The binder covers an exposed strand of its target, a thioesterase domain-containing protein, along with the neighboring helix and a loop rich in aromatic residues. It is an 83-residue minibinder.

Target sequence: MMNSLLQGYRPTFKPHPLGREAESLLLLSPAQQMCYYNGKLFGGYIALLMDRIIADCCKPAVTAYLNTSYLQSVPPTAPILLRAWPDRVEGRKIFLKGSLQIPGKASQDWIEAVKTEALFIGPKDPE

Starting binder: PEEYVREREFEDPDGNKVTAVAEVRRSDDENRLQIKITIRDEDGNELRVNIDQPLDPDETIEDVVEAVEDGFPLFALIFSSRN

The binder's fourth strand pairs with the target strand, with backbone hydrogen bonds running from binder R48, N50 and D52 to target A64, L66, T68 and Y70. The binder's helix rests L74, F75 and I78 against the target helix, and its connecting loop reaches target K40.

All structures and outcomes here are computed, so no statement about binding rests on an experiment. Each round edits the best design so far, called the template.

Round 1: What does L47->V do on the binder's pairing strand, where leucine rests against target T63?

Result: The edit is expected to help, and it enters the template. Valine keeps the T63 contact, and binder E59 gains a hydrogen bond to target Y37. Beta-branched side chains favor strands, so valine may steady this one.

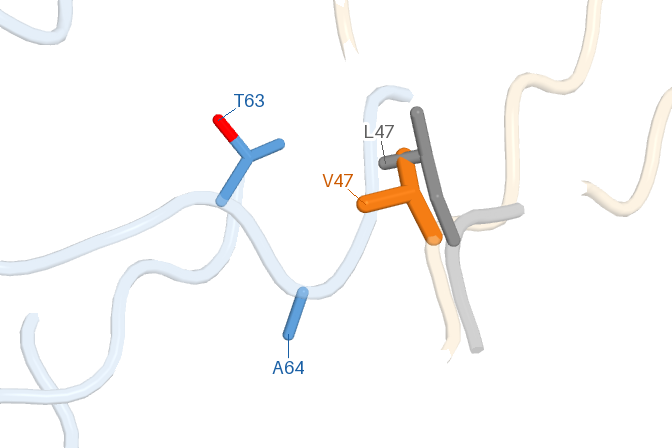
L47->V, with the old side chain in gray, the new one in orange, and target T63 and A64 in blue. Each close-up shows one of several predicted models, with close polar atoms joined by dashes; the text goes by what most predictions agree on, which may be fewer bonds.

Round 2: What about E46->T, E59->Q and D63->G? Strand residue E46 grazes target T63 and A64, loop residue E59 packs and hydrogen-bonds with target Y37, and helix residue D63 brushes that same ring.

Result: The design scores about level with the template, which stays. T46 and G63 remain marginal, Q59 makes no lasting contact, and binder R82 lets go of target T63. The lost contacts seem dispensable here.

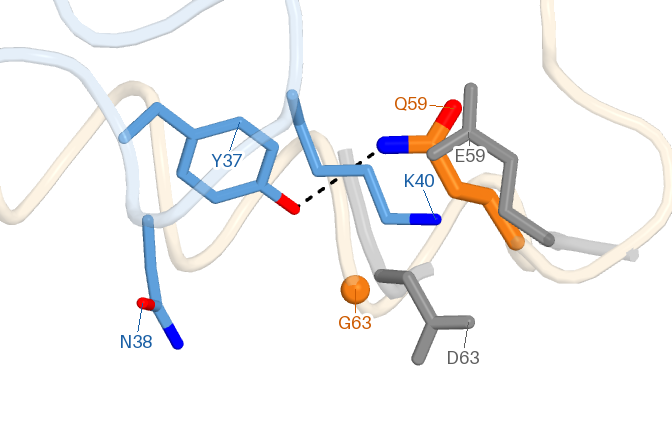
E59->Q and D63->G, with target Y37, N38 and K40.

Round 3: How do V47->A, V64->D and R82->S fare? V47 leans on target T63. In the binder helix, V64 skims target Y37, while R82 lies against target V62 and T63 and bonds to the latter's backbone.

Result: Together they are expected to hurt and are dropped. D64 now packs against target Y37, but A47 hardly reaches the target strand and S82 loses its hold. Shortening those two side chains may cost packing, though the new charge could also matter.

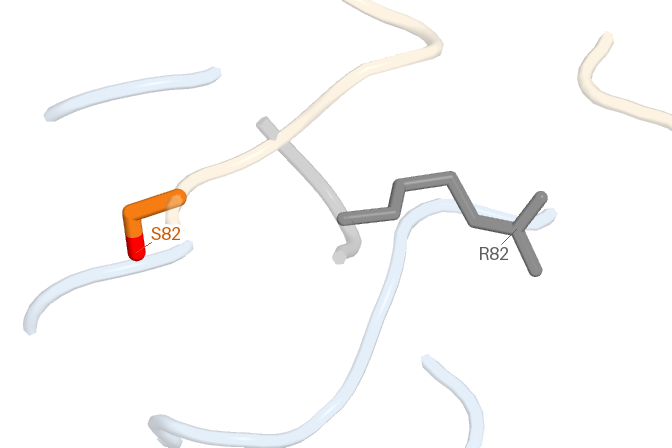
R82->S, with the old binder laid onto the new pose and no target residue near enough to draw.

Round 4: What follows from D56->E, E59->M and A67->V? Loop residue D56 forms a salt bridge with target K40. E59 and helix residue A67 both lie against target Y37, with E59 also hydrogen-bonding to it.

Result: This set scores below the template. E56 keeps the bridge, M59 meets Y37 without the hydrogen bond, V67 reaches target F42 as well, and binder D58 bonds to target N38. The extra hydrophobic bulk may fit this partly polar loop poorly.

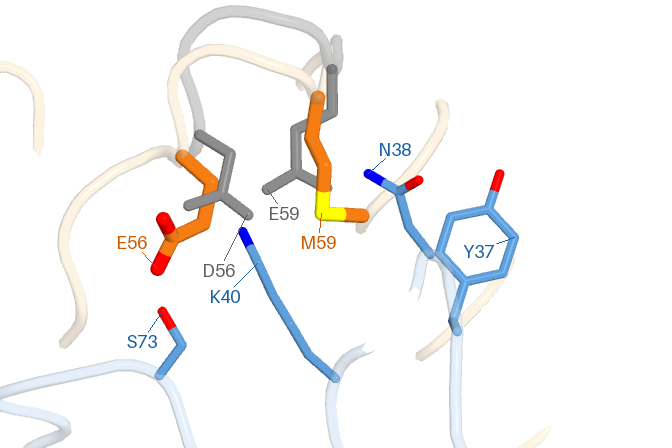
E59->M and D56->E, with target Y37, N38, K40 and S73.

Round 5: What happens with V49->T, D56->A and R82->E? Strand residue V49 lightly touches target A47 and L66, D56 pairs with target K40, and R82 holds target V62 and T63.

Result: The design scores far below the template, and no reliable bound arrangement emerges. Possible causes include a polar group facing hydrophobic residues, the missing salt bridge and a reversed charge near target D51.

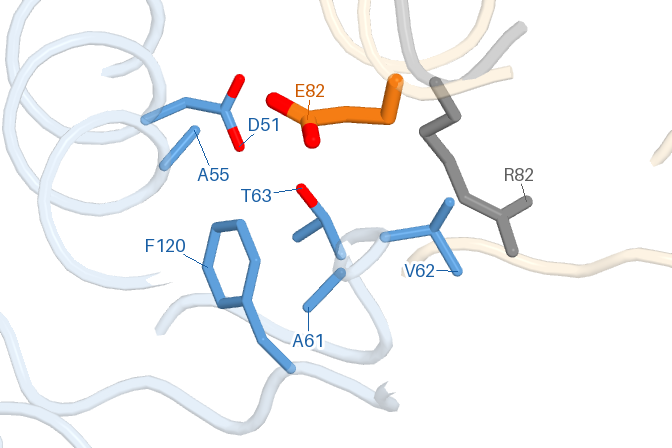
R82->E, with target D51, A55, A61, V62, T63 and F120.

Round 6: What does D56->E do alone, lengthening the acid that pairs with target K40?

Result: It makes essentially no predicted difference, and the template stands. The salt bridge persists, so either acid seems to serve. This points to M59, V67 or the combination as the trouble in round 4.

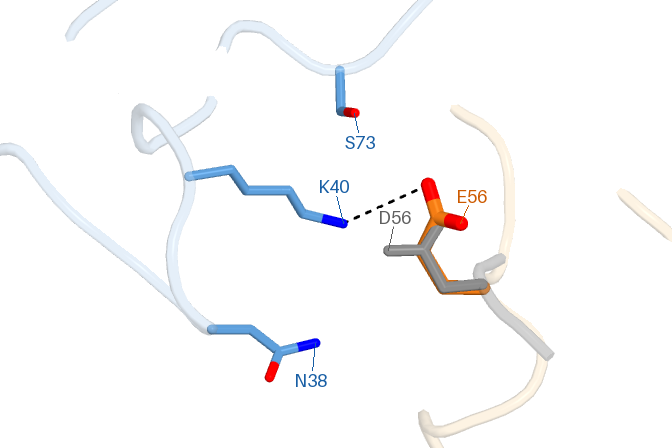
D56->E, with target N38, K40 and S73.

Round 7: How does L77->F play out in the binder helix, where leucine contacts target M2?

Result: The edit is expected to hurt. Phenylalanine reaches target L5 and L48 as well as M2, while binder E59 loses its hydrogen bond to target Y37. The ring may nudge the helix out of position, so touching more residues need not mean a better fit.

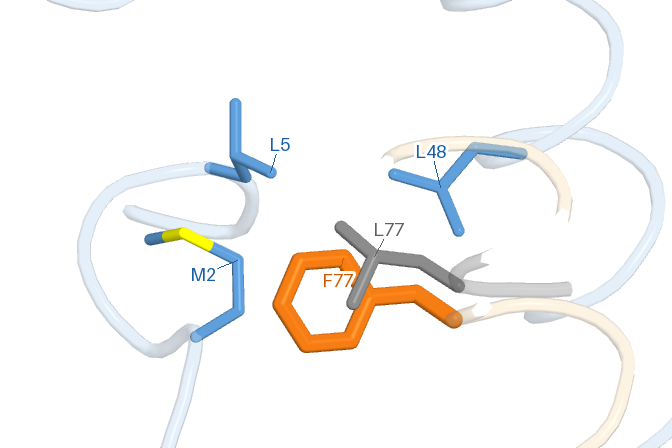
L77->F, with target M2, L5 and L48.

Round 8: What comes of I51->M, P73->E and S81->N? Strand residue I51 sits against target Y70. In the binder helix, P73 has no lasting partner and S81 grazes target M2 and D51.

Result: The trio scores above the template and replaces it. M51 spans target G43 and Y70, E73 and N81 make only glancing contacts, and binder I78 gains target L66, though R82 stops packing against target T63. Flexible methionine may fill the space better, and removing proline may regularize the helix, but neither is tested alone.

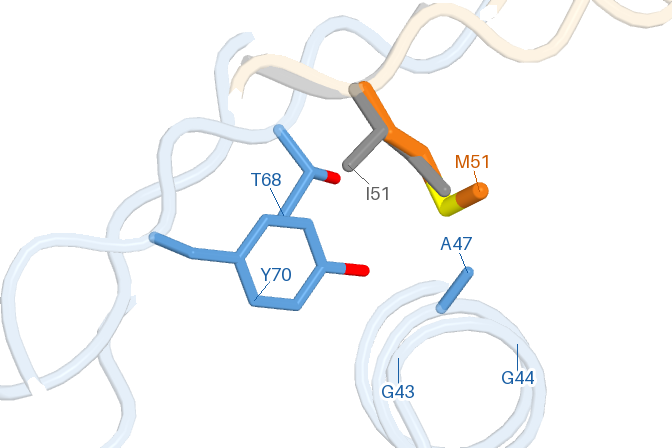
I51->M, with target G43, G44, A47, T68 and Y70.

Round 9: Where do E59->N, A67->M and E73->K lead? E59 now bonds with both Y37 and K40 of the target, A67 rests on that tyrosine, and E73 brushes target M34.

Result: The design scores below the template. N59 and K73 have no steady partners, and M67 shifts to target F42. Since position 59 loses its contacts harmlessly in round 2, bulk at 67 or the charge reversal at 73 may be more to blame.

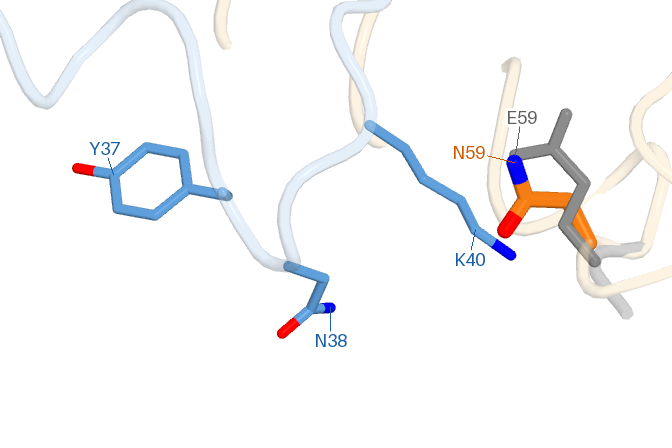
E59->N, with target Y37, N38 and K40.

Round 10: What is the effect of N45->D, E59->Q and G71->N? Strand residue N45 has no stable contact, E59 engages target Y37 and K40, and helix residue G71 just reaches target F42.

Result: These edits are expected neither to help nor to hurt, and none is kept. N71 hydrogen-bonds to target Y36 and packs against it and F42, while Q59 lies on target Y37. Binder A67 moves from Y37 to Y36. The gains may simply offset the bonds given up at 59.

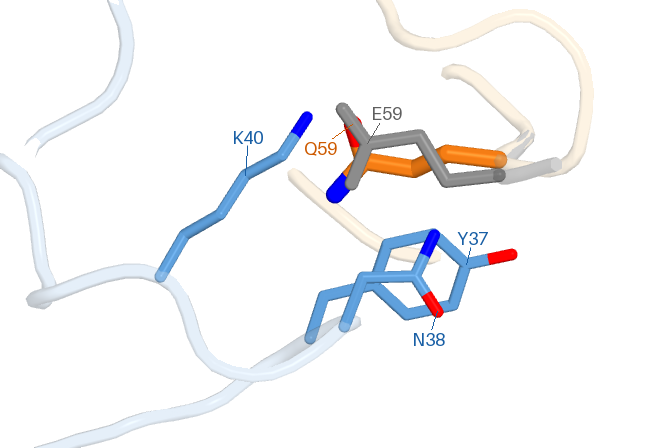
E59->Q, with target Y37, N38 and K40.

Round 11: What if E59->Q and G71->N come with Q53->E instead? Strand residue Q53 leans on target Y70, while E59 still engages target Y37 and K40 and G71 grazes target F42.

Result: This combination is expected to help and becomes the template. Q59 and N71 repeat their round 10 contacts, E53 stays on Y70, binder A67 meets target Y36 and F42, and binder D56 meets target Y37. The difference from round 10 lies in adding E53, keeping N45, or both. An acid at 53 might restore negative charge near target K40, although no salt bridge from it appears.

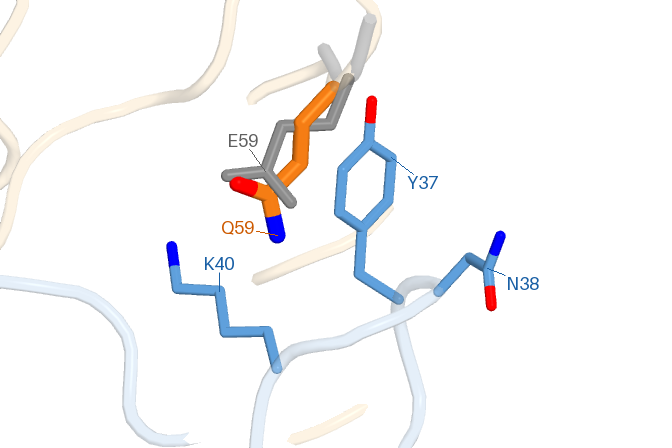
E59->Q, shown beside target Y37, N38 and K40.

Round 12: How does the design respond to R48->P, E53->G and F75->L? R48 makes backbone bonds to target A64 and L66 and lies against Y65. E53 contacts target Y70, and F75 covers target G44.

Result: It scores far below the template, with no dependable docking. Proline lacks the backbone NH that strand pairing needs, making it the leading suspect. Glycine's flexibility and the loss of the aromatic ring may contribute.

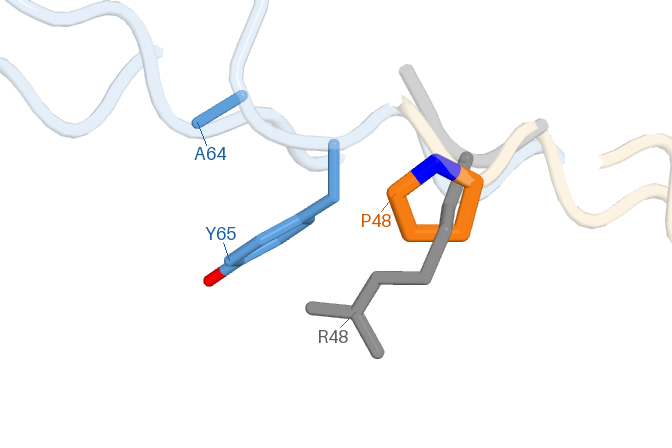
R48->P, with target A64 and Y65.

Round 13: What do N50->L, D52->I and D56->Y bring? N50 and D52 pair with the target backbone at L66, T68 and Y70, and N50 also hydrogen-bonds to target N67. D56 touches target Y37 and bridges to K40.

Result: The set is expected to hurt badly, and the binder cannot be placed with confidence. Hydrophobic side chains cannot reproduce the polar bonds to N67 and K40, which may explain the drop.

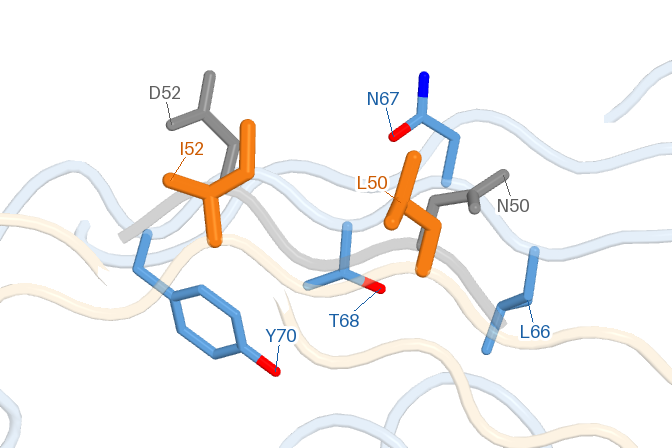
N50->L and D52->I, with target L66, N67, T68 and Y70.

Round 14: What about V49->A, D52->A and E53->D, all on the pairing strand? V49 skims target A47 and L66, D52 bonds to the backbone of target T68 and Y70, and E53 rests on Y70.

Result: The shorter side chains score far below the template. A49 now meets Y70, A52 loses the backbone bonds, and D53 only brushes target Y36 and K40. Binder N71 also loses its bond to Y36. The pattern suggests that the strand has slipped.

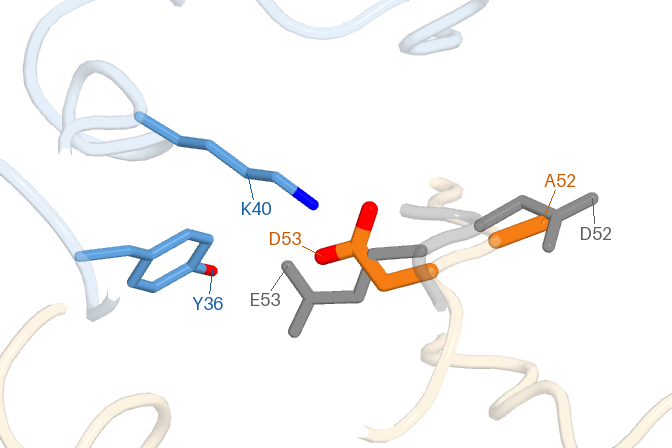
D52->A and E53->D, with target Y36 and K40 and the old binder laid onto the new pose.

Round 15: How do D52->Y, Q59->W and I78->V compare with the template? D52 pairs with target T68 and Y70, Q59 lies on target Y37, and I78 nestles among target L48, D51 and L66.

Result: They are expected to hurt a great deal. Y52 keeps the backbone pairing, but V78 no longer reaches L66. W59 spreads over target Y36, Y37 and N38, and although new hydrogen bonds form nearby, binder N71 loses its own. Crowding at the loop and thinner packing under the helix are both plausible causes.

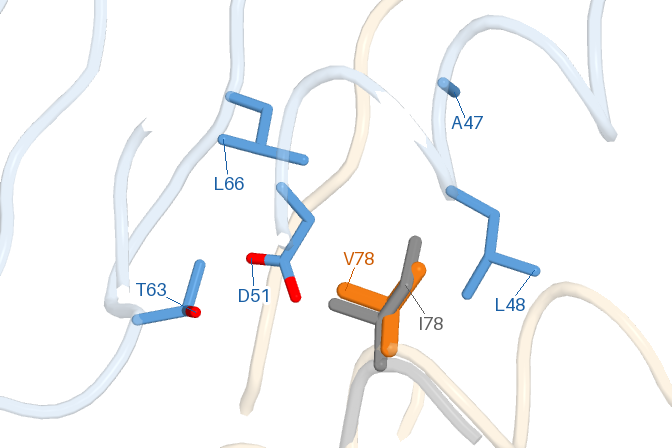
I78->V, with target A47, L48, D51, T63 and L66.

Round 16: What changes with D56->E, D63->G and E66->D? D56 touches target Y37 and bridges to K40, while helix residues D63 and E66 have no persistent target contact.

Result: The design scores above the template and takes its place. E56 keeps both contacts, packs against K40 and adds a hydrogen bond to target S73, while a few packing contacts along the binder helix fade. G63 and D66 stay off the target. Because D56->E alone is neutral in round 6, its longer reach may pay off only alongside these helix edits or those adopted since.

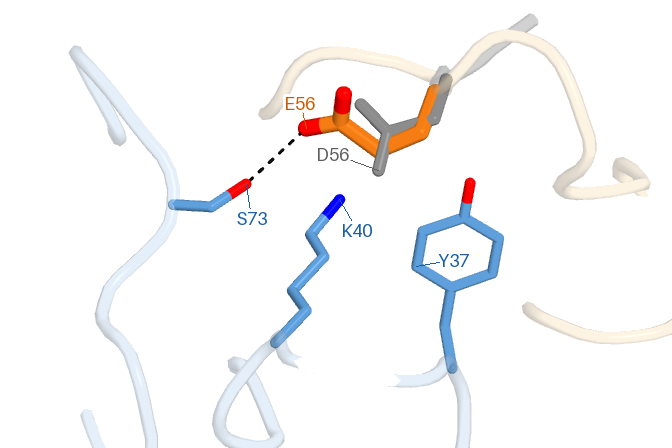
D56->E, with target Y37, K40 and S73.

This design is the overall best, scoring far above the start with a confidently predicted interface. It carries L47->V, I51->M, Q53->E, D56->E, E59->Q, D63->G, E66->D, G71->N, P73->E and S81->N.

Final binder: PEEYVREREFEDPDGNKVTAVAEVRRSDDENRLQIKITIRDEDGNEVRVNMDEPLEPDQTIEGVVDAVEDNFELFALIFSNRN

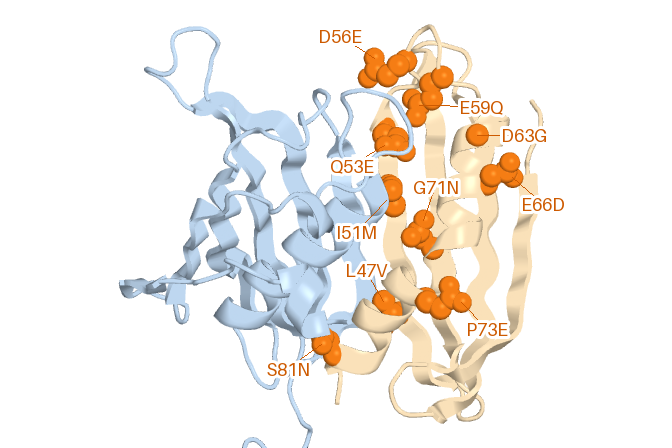
The whole final complex, with the target in pale blue, the binder in pale orange and side chains that differ from the start as orange spheres.

The predictions favor a binder that extends the target's sheet through backbone bonds at binder positions 48, 50 and 52. Valine at 47, against target T63, is the only edit expected to help when tested alone. The best strand also has asparagine at 50 for target N67, aspartate at 52, and M51, E53 and P54 gathered around target Y70.

At the target's aromatic loop, the favored binder offers an acid at 56 for target K40, glutamine at 59, a small alanine at 67, and asparagine at 71 to hydrogen-bond with target Y36. Its helix keeps hydrophobic L74, F75, L77 and I78 over the patch around target G44 and L48, with the long R82 reaching target V62.

The predictions argue against phenylalanine at binder position 77. Less certainly, because the edits come in groups, they disfavor proline, glycine or alanine substitutions in the pairing strand, hydrophobic replacements at 50, 52, 56 and 59, extra bulk at 67, a shorter side chain at 78, and a small or acidic residue at 82.